# A nanobody against the strand face of ribosomal protein bS6

A tryptophan on one of the target's strands was the landmark of this site, with charged residues nearby and nonpolar side chains on neighbouring strands. The target was the small ribosomal subunit protein bS6 from Alphaproteobacteria, and the binder was a nanobody. All structures here were computed, and every effect on binding was a model's judgement of the interface, not a measurement.

Target sequence: MALYEHTFIARQDLSTAQAEGLIEHFQQVLTDNGGSVSDTEYWGLKTMAYKINKNRKGHYAYMRSDAPSAAVQEMERLMRLHDDVMRVLTVRVDEHEEGPSAVIQAKNARDERGPRRDRGPRRD

Starting nanobody: QVQLVESGGGLVQAGGSLRLSCAASGSIRSAVGVGWYRQAPGKQRELVAAIFLGVDLEYADSVKGRFTLSRDNAKNTVYLQMNSLKPEDTAVYYCNVEGRYDYWGQGTQVTVSS

This is the structural model for those sequences.
Amino acid sequence: MALYEHTFIARQDLSTAQAEGLIEHFQQVLTDNGGSVSDTEYWGLKTMAYKINKNRKGHYAYMRSDAPSAAVQEMERLMRLHDDVMRVLTVRVDEHEEGPSAVIQAKNARDERGPRRDRGPRRD
Amino acid sequence: QVQLVESGGGLVQAGGSLRLSCAASGSIRSAVGVGWYRQAPGKQRELVAAIFLGVDLEYADSVKGRFTLSRDNAKNTVYLQMNSLKPEDTAVYYCNVEGRYDYWGQGTQVTVSS
Repeated sequence: MALYEHTFIARQDLSTAQAEGLIEHFQQVLTDNGGSVSDTEYWGLKTMAYKINKNRKGHYAYMRSDAPSAAVQEMERLMRLHDDVMRVLTVRVDEHEEGPSAVIQAKNARDERGPRRDRGPRRD
Repeated sequence: QVQLVESGGGLVQAGGSLRLSCAASGSIRSAVGVGWYRQAPGKQRELVAAIFLGVDLEYADSVKGRFTLSRDNAKNTVYLQMNSLKPEDTAVYYCNVEGRYDYWGQGTQVTVSS
């Protein structure tokens, strides 16, 4: 058993509901194989730094797990075979942070000092 | 909330080197993209170098072989080693971290004199 963070990107032409369904699907794969998933996040349809399989955008998804390595390997095997999944990254971690992922939502609080709004726009 | 602080810019002679650093206030280990962009006066911001999903390195054609992107997840820091600098590399350089949200640093000026 070890702690992991997983990020995957699904092809751009899925609906939001279909992308969220993929998160549920792979969460179930981990739990069916003896793991547990403590948190999932859907990060939306985002522009990628470069094209993947002619997609300029992708649906970004995030999960935190506590799982046997075999469960993670099976989930990644299924992800690589899945027609809708373009990329997967798994990082083994020593601990999960509590609350939303470290790359976080605070911009809407209007209390933020983050430079996103006041500094250079995204590359498009 | 993640804040990004760039450092290491400055004035350098053509052919010289600079190393840019970008310190993040939070973890970047699971960020889907980390990298550097630049904007010269009167030009659009352009990608310089990025690591996508921890494995896919992308460099602008104009910097290949001269610039090297790296990161140190333990220090939450992204680096850009810039060698063989040319006057056309003169720009403000911005650190970018993409994940749930898209974060940008304040920018650091790089000026390459001939």

Numbering ran sequentially along each chain, without an antibody scheme. Each variant carried one swap in the nanobody and was compared with the working design, the highest ranked up to that point.

## CDR3 beside the target's helix

D to Y at position 102 ranked far lower than the starting design. The binder's D102 had made no lasting contact with the target, yet with tyrosine there the complex could not be placed reliably. The contacts did not explain this, though the aspartate may have supported the shape of CDR3.

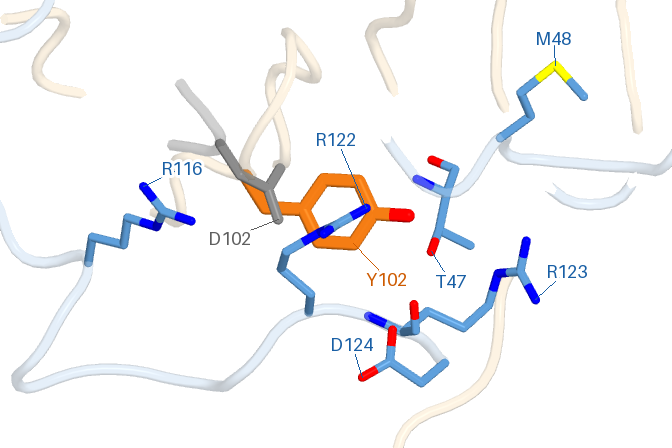
D to Y at position 102, laid onto the earlier pose, with the old side chain gray, the new one orange and target residues including T47, M48 and R116 blue. Dashes in these pictures mark polar contacts in a single prediction; the description keeps to bonds found in a majority of the models.

Y to H at position 101 was predicted to be harmful. The tyrosine had rested against the target's I104 and Q105, whereas the variant had no trustworthy pose. A smaller, more polar ring may have covered that surface less well.

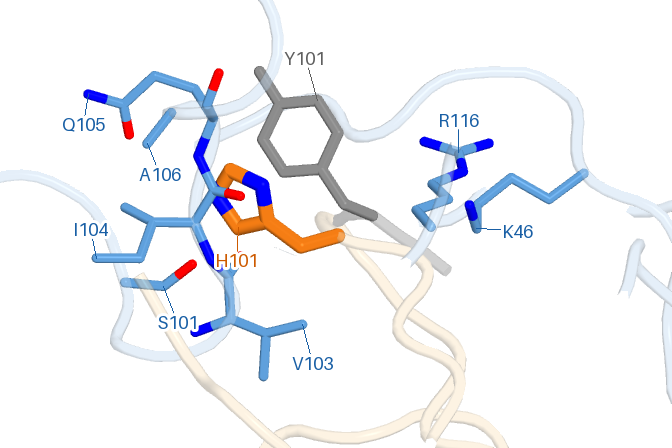
Y to H at position 101, laid onto the earlier pose, near target K46, I104 and Q105.

G to N at position 99 ranked about level and was not kept. The glycine's backbone had hydrogen-bonded to target K46, while asparagine only grazed target W43 and V103. As the pose moved, binder R29 gave up its bonds to target E5 and E95 and leaned on V91, and binder E58 met target Y50. These gains and losses may have cancelled.

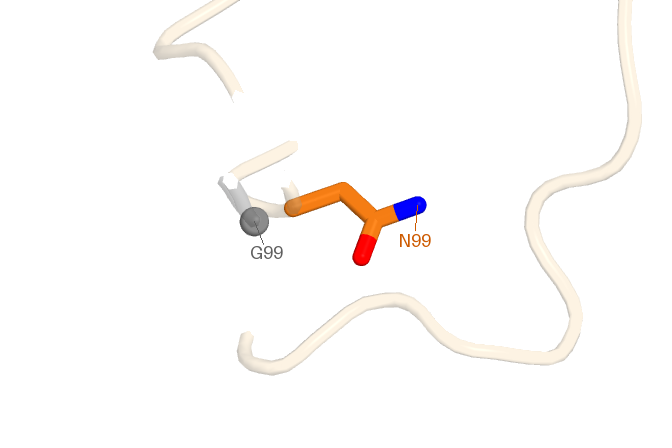
G to N at position 99, with the old binder laid onto the new pose and no target residue near enough to draw.

## CDR1 and CDR2 across the strands

L to M at position 53 ranked higher and entered the working design. Leucine had lain against the target's I9 and R87; methionine kept both and also reached T7, V88 and L89. Its longer, unbranched chain probably fitted this largely nonpolar patch more fully. The gain came even though the pose shifted and binder R29 traded its contacts with target E5, V93 and E95 for packing on V91.

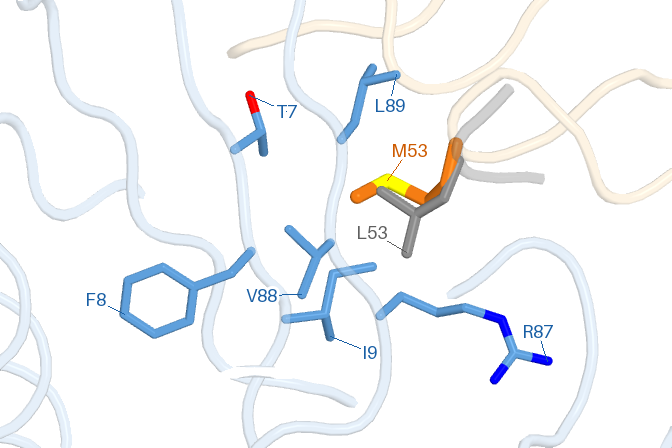
L to M at position 53, among target T7, I9, R87, V88 and L89.

For S to N at position 30, the predicted effect was negative. Asparagine retained the serine's hydrogen bond to target E5 and added contact with V103, while binder G99 and Y103 gained hydrogen bonds to target K46 and A106. The contacts offered no explanation: more of them did not mean a higher rank.

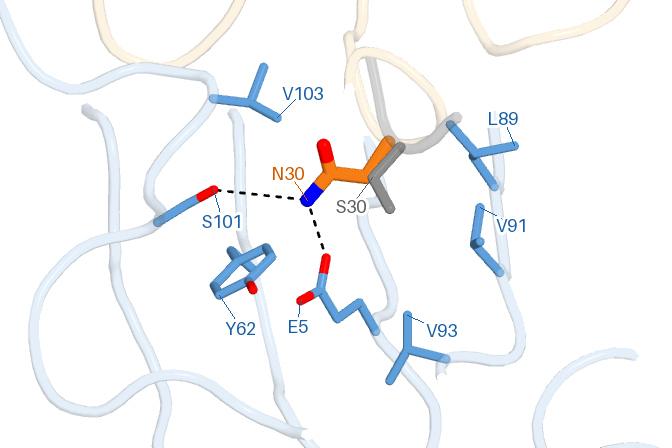
S to N at position 30, near target E5, V91 and V103.

E to H at position 58 was predicted to be helpful and was carried forward. Both side chains lay against the target's Y50, but a histidine ring may have suited that aromatic surface better than a carboxylate. The pose also adjusted, bringing the binder's framework residue L47 against target A49.

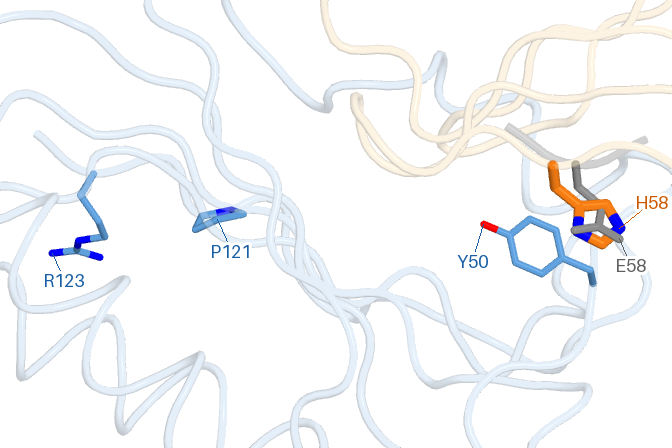
E to H at position 58, with target Y50, P121 and R123.

S to D at position 30 ranked lower. Where serine had hydrogen-bonded to target E5, aspartate set one negative charge beside another, although it also touched V91. In the altered pose, binder E98 left target Y60, and binder R100 exchanged its backbone bond to target K46 for a place by Y62 and R64. Repulsion probably contributed, but the neutral asparagine had also fallen short, suggesting a preference for serine's small hydroxyl.

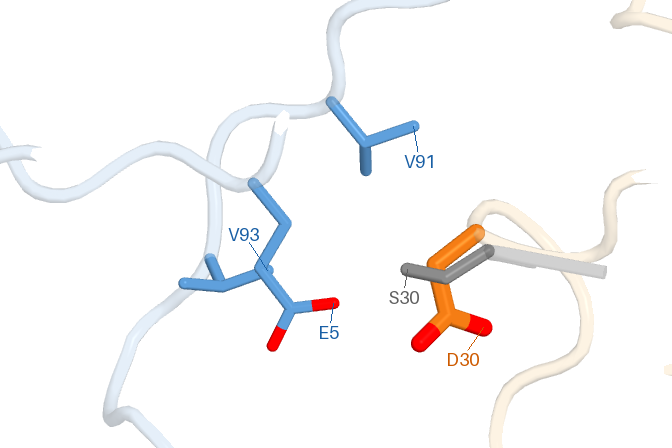
S to D at position 30, near target E5, V91 and V93.

## The surface between W43 and I9

The predicted effect of R to M at position 100 was negative. Arginine had lain along the target's W43, formed a salt bridge with E41 and bonded to K46 through its backbone. Methionine still covered W43, and gained Y62 and a backbone bond with target V103, but could not pair with an acid. The pose moved and binder E98 stopped packing on target Y60. The missing charge was a plausible cause.

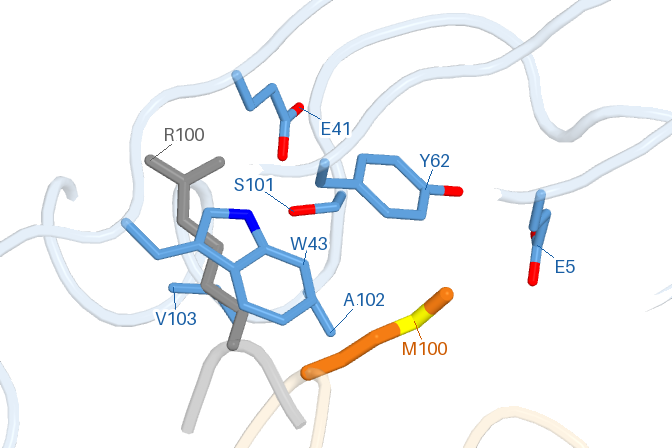
R to M at position 100, with target E41, W43, Y62 and V103.

V to G at position 32 ranked far lower. Valine had sat against the target's T7 and Y60, while glycine only brushed W43 and Y60. The binder resettled, with its S30, M53 and D56 finding new contacts and its E98 losing packing on target Y60. Removing the side chain probably left a gap and loosened CDR1.

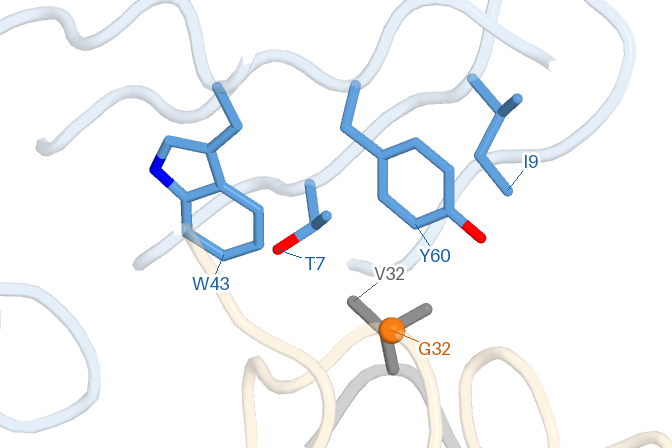
V to G at position 32, among target T7, I9, W43 and Y60.

Y to L at position 103 was predicted to be harmless but was not adopted. Neither residue held a consistent contact with the target, which may explain the tolerance. The pose still changed: binder E98 left target Y60, and binder R100 switched its salt bridge from target E41 to E97, settling near Y62 and R64.

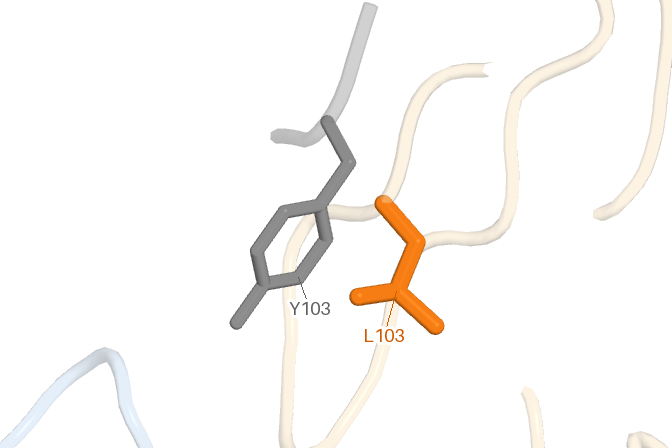
Y to L at position 103, with no target residue near enough to draw.

M to L at position 53, a return to the original residue, ranked far lower. In a shifted pose, leucine touched the target's I9, R87 and L89 but missed T7 and V88. Together with the forward swap, this supported the idea that methionine's reach mattered, beyond its being nonpolar.

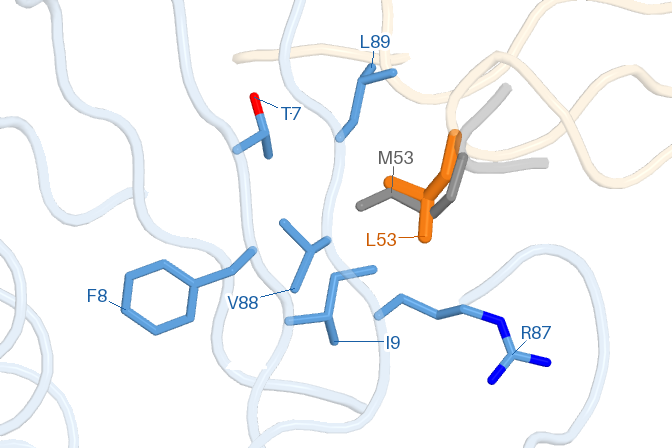
M to L at position 53, among target T7, I9, R87, V88 and L89.

G to E at position 99 left the rank essentially unchanged, so glycine stayed. Glycine had by then only skimmed target W43 and K46, and glutamate did the same while also grazing S101 and A102. The pose moved and binder E98 gained a salt bridge with target K46, to no clear benefit. As with asparagine, the side chain appeared to contribute little.

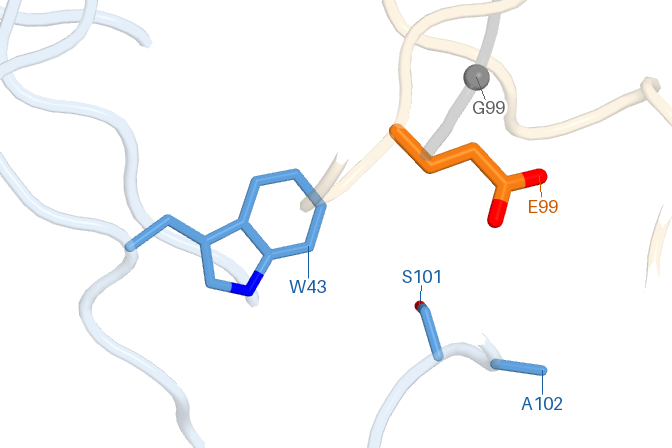
G to E at position 99, near target W43, S101 and A102.

R to P at position 100 was predicted to be harmful. Proline lay against target W43 and Y62 and made a backbone bond with A102, but the arginine's links to E41 and K46 were gone. Binder V32 and E98 also slipped off target Y60 as the pose changed. Proline's rigidity may have compounded the loss of charge.

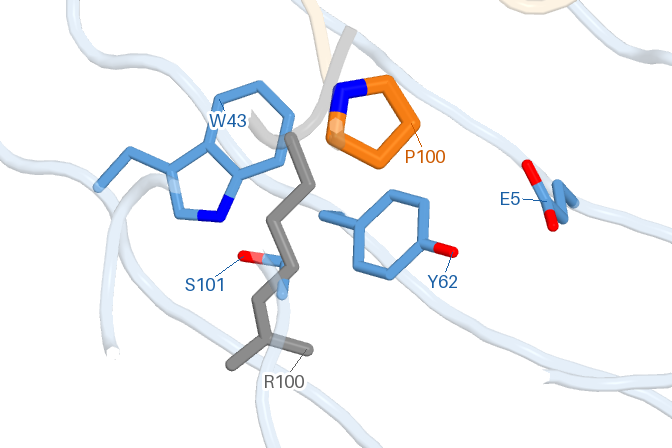
R to P at position 100, with the old binder laid onto the new pose, near target W43, Y62 and S101.

R to K at position 100 ranked about the same, and arginine was retained. Lysine preserved the salt bridge to target E41 and the packing on W43, and added target I104. The backbone bond to target K46 disappeared, as did binder E98's packing on target Y60, without evident cost. This suggested that a long chain with a positive tip was what counted.

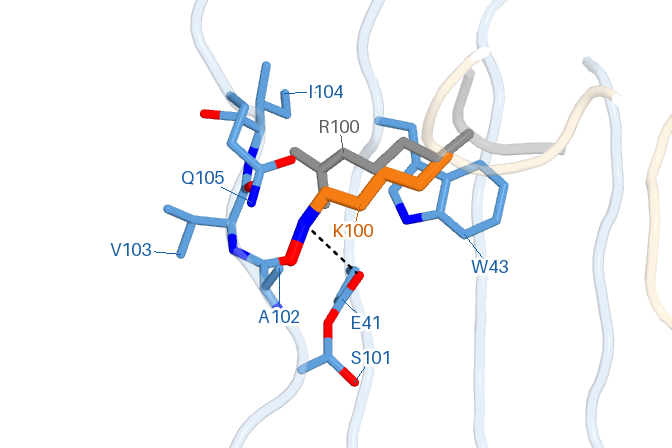
R to K at position 100, with target E41, W43 and I104.

## The Y50 loop and the Y62 strand

G to L at position 33 ranked higher and joined the working design. Glycine had made no persistent contact, and leucine only grazed target A49, so the benefit was probably indirect, perhaps through a firmer CDR1. In the new pose, binder V32 left target T7, and binder E98 moved from target Y60 to a salt bridge with K46. Binder R100 settled against target Y62, near the like-charged R64. Similar shifts had appeared in other variants without helping, so the contacts did not establish a cause.

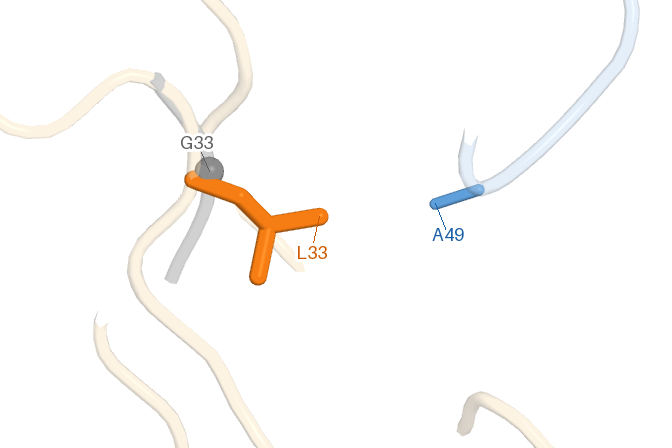
G to L at position 33, beside target A49.

For R to L at position 100, the predicted effect was negative. In this pose arginine had formed a salt bridge with target E97 and hydrogen bonds with target Y62, G99, S101 and A102. Leucine kept only the packing on W43 and Y62. Elsewhere, binder F52 lost target M48 and binder Y94 met target P121. As with methionine and proline, covering the aromatic rings seemed insufficient without a positive charge.

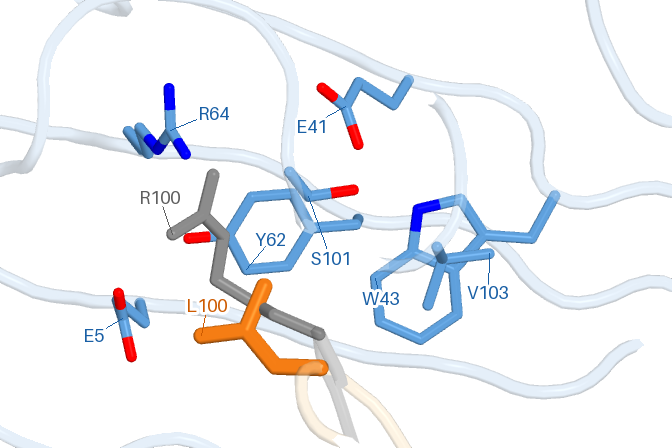
R to L at position 100, with target W43, Y62, R64 and S101.

F to Y at position 52 ranked lower. Phenylalanine had nestled among the target's I9, M48, Y50 and I52. Tyrosine exchanged M48 for A49 and hydrogen-bonded to Y60, while binder D56 gained a hydrogen bond to target Y50. The new bonds may not have repaid the cost of bringing a hydroxyl into a mostly nonpolar pocket.

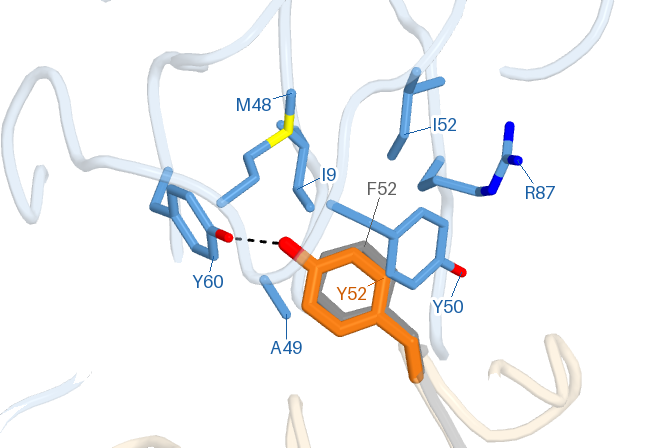
F to Y at position 52, among target I9, M48, A49, Y50, I52 and Y60.

## The whole interface

The best design overall combined L to M at position 53, E to H at position 58 and G to L at position 33. It ranked far higher than the start, and its interface was predicted with confidence.

Final nanobody: QVQLVESGGGLVQAGGSLRLSCAASGSIRSAVLVGWYRQAPGKQRELVAAIFMGVDLHYADSVKGRFTLSRDNAKNTVYLQMNSLKPEDTAVYYCNVEGRYDYWGQGTQVTVSS

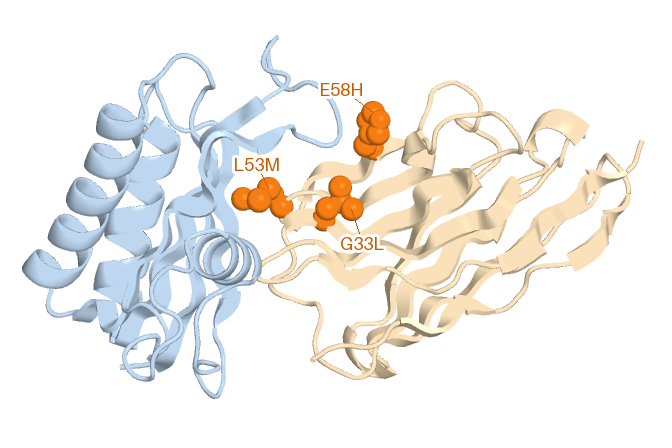
The final complex, with the target pale blue, the binder pale orange and the side chains that differ from the start as orange spheres.

The predictions favored close nonpolar packing by the binder: M53 across the target's strands from T7 to L89, F52 in the pocket by target I9 and Y50, and V32 against target Y60. They also favored histidine at binder position 58, against target Y50, and leucine over glycine at position 33.

Among polar residues, they favored serine at binder position 30, facing target E5, and a long, positive side chain at position 100 that could lie on target W43 and reach E41 or E97. Binder D56 and E98 paired with target R87 and K46, though neither was tested by a swap. Binder positions 99 and 103 tolerated the changes tried.

In the binder, the predictions weighed against asparagine or aspartate at 30, glycine at 32, tyrosine at 52, leucine at 53 and uncharged residues at 100. They also favored leaving its Y101 and D102 in place, since the swap tried at each left the pose uncertain.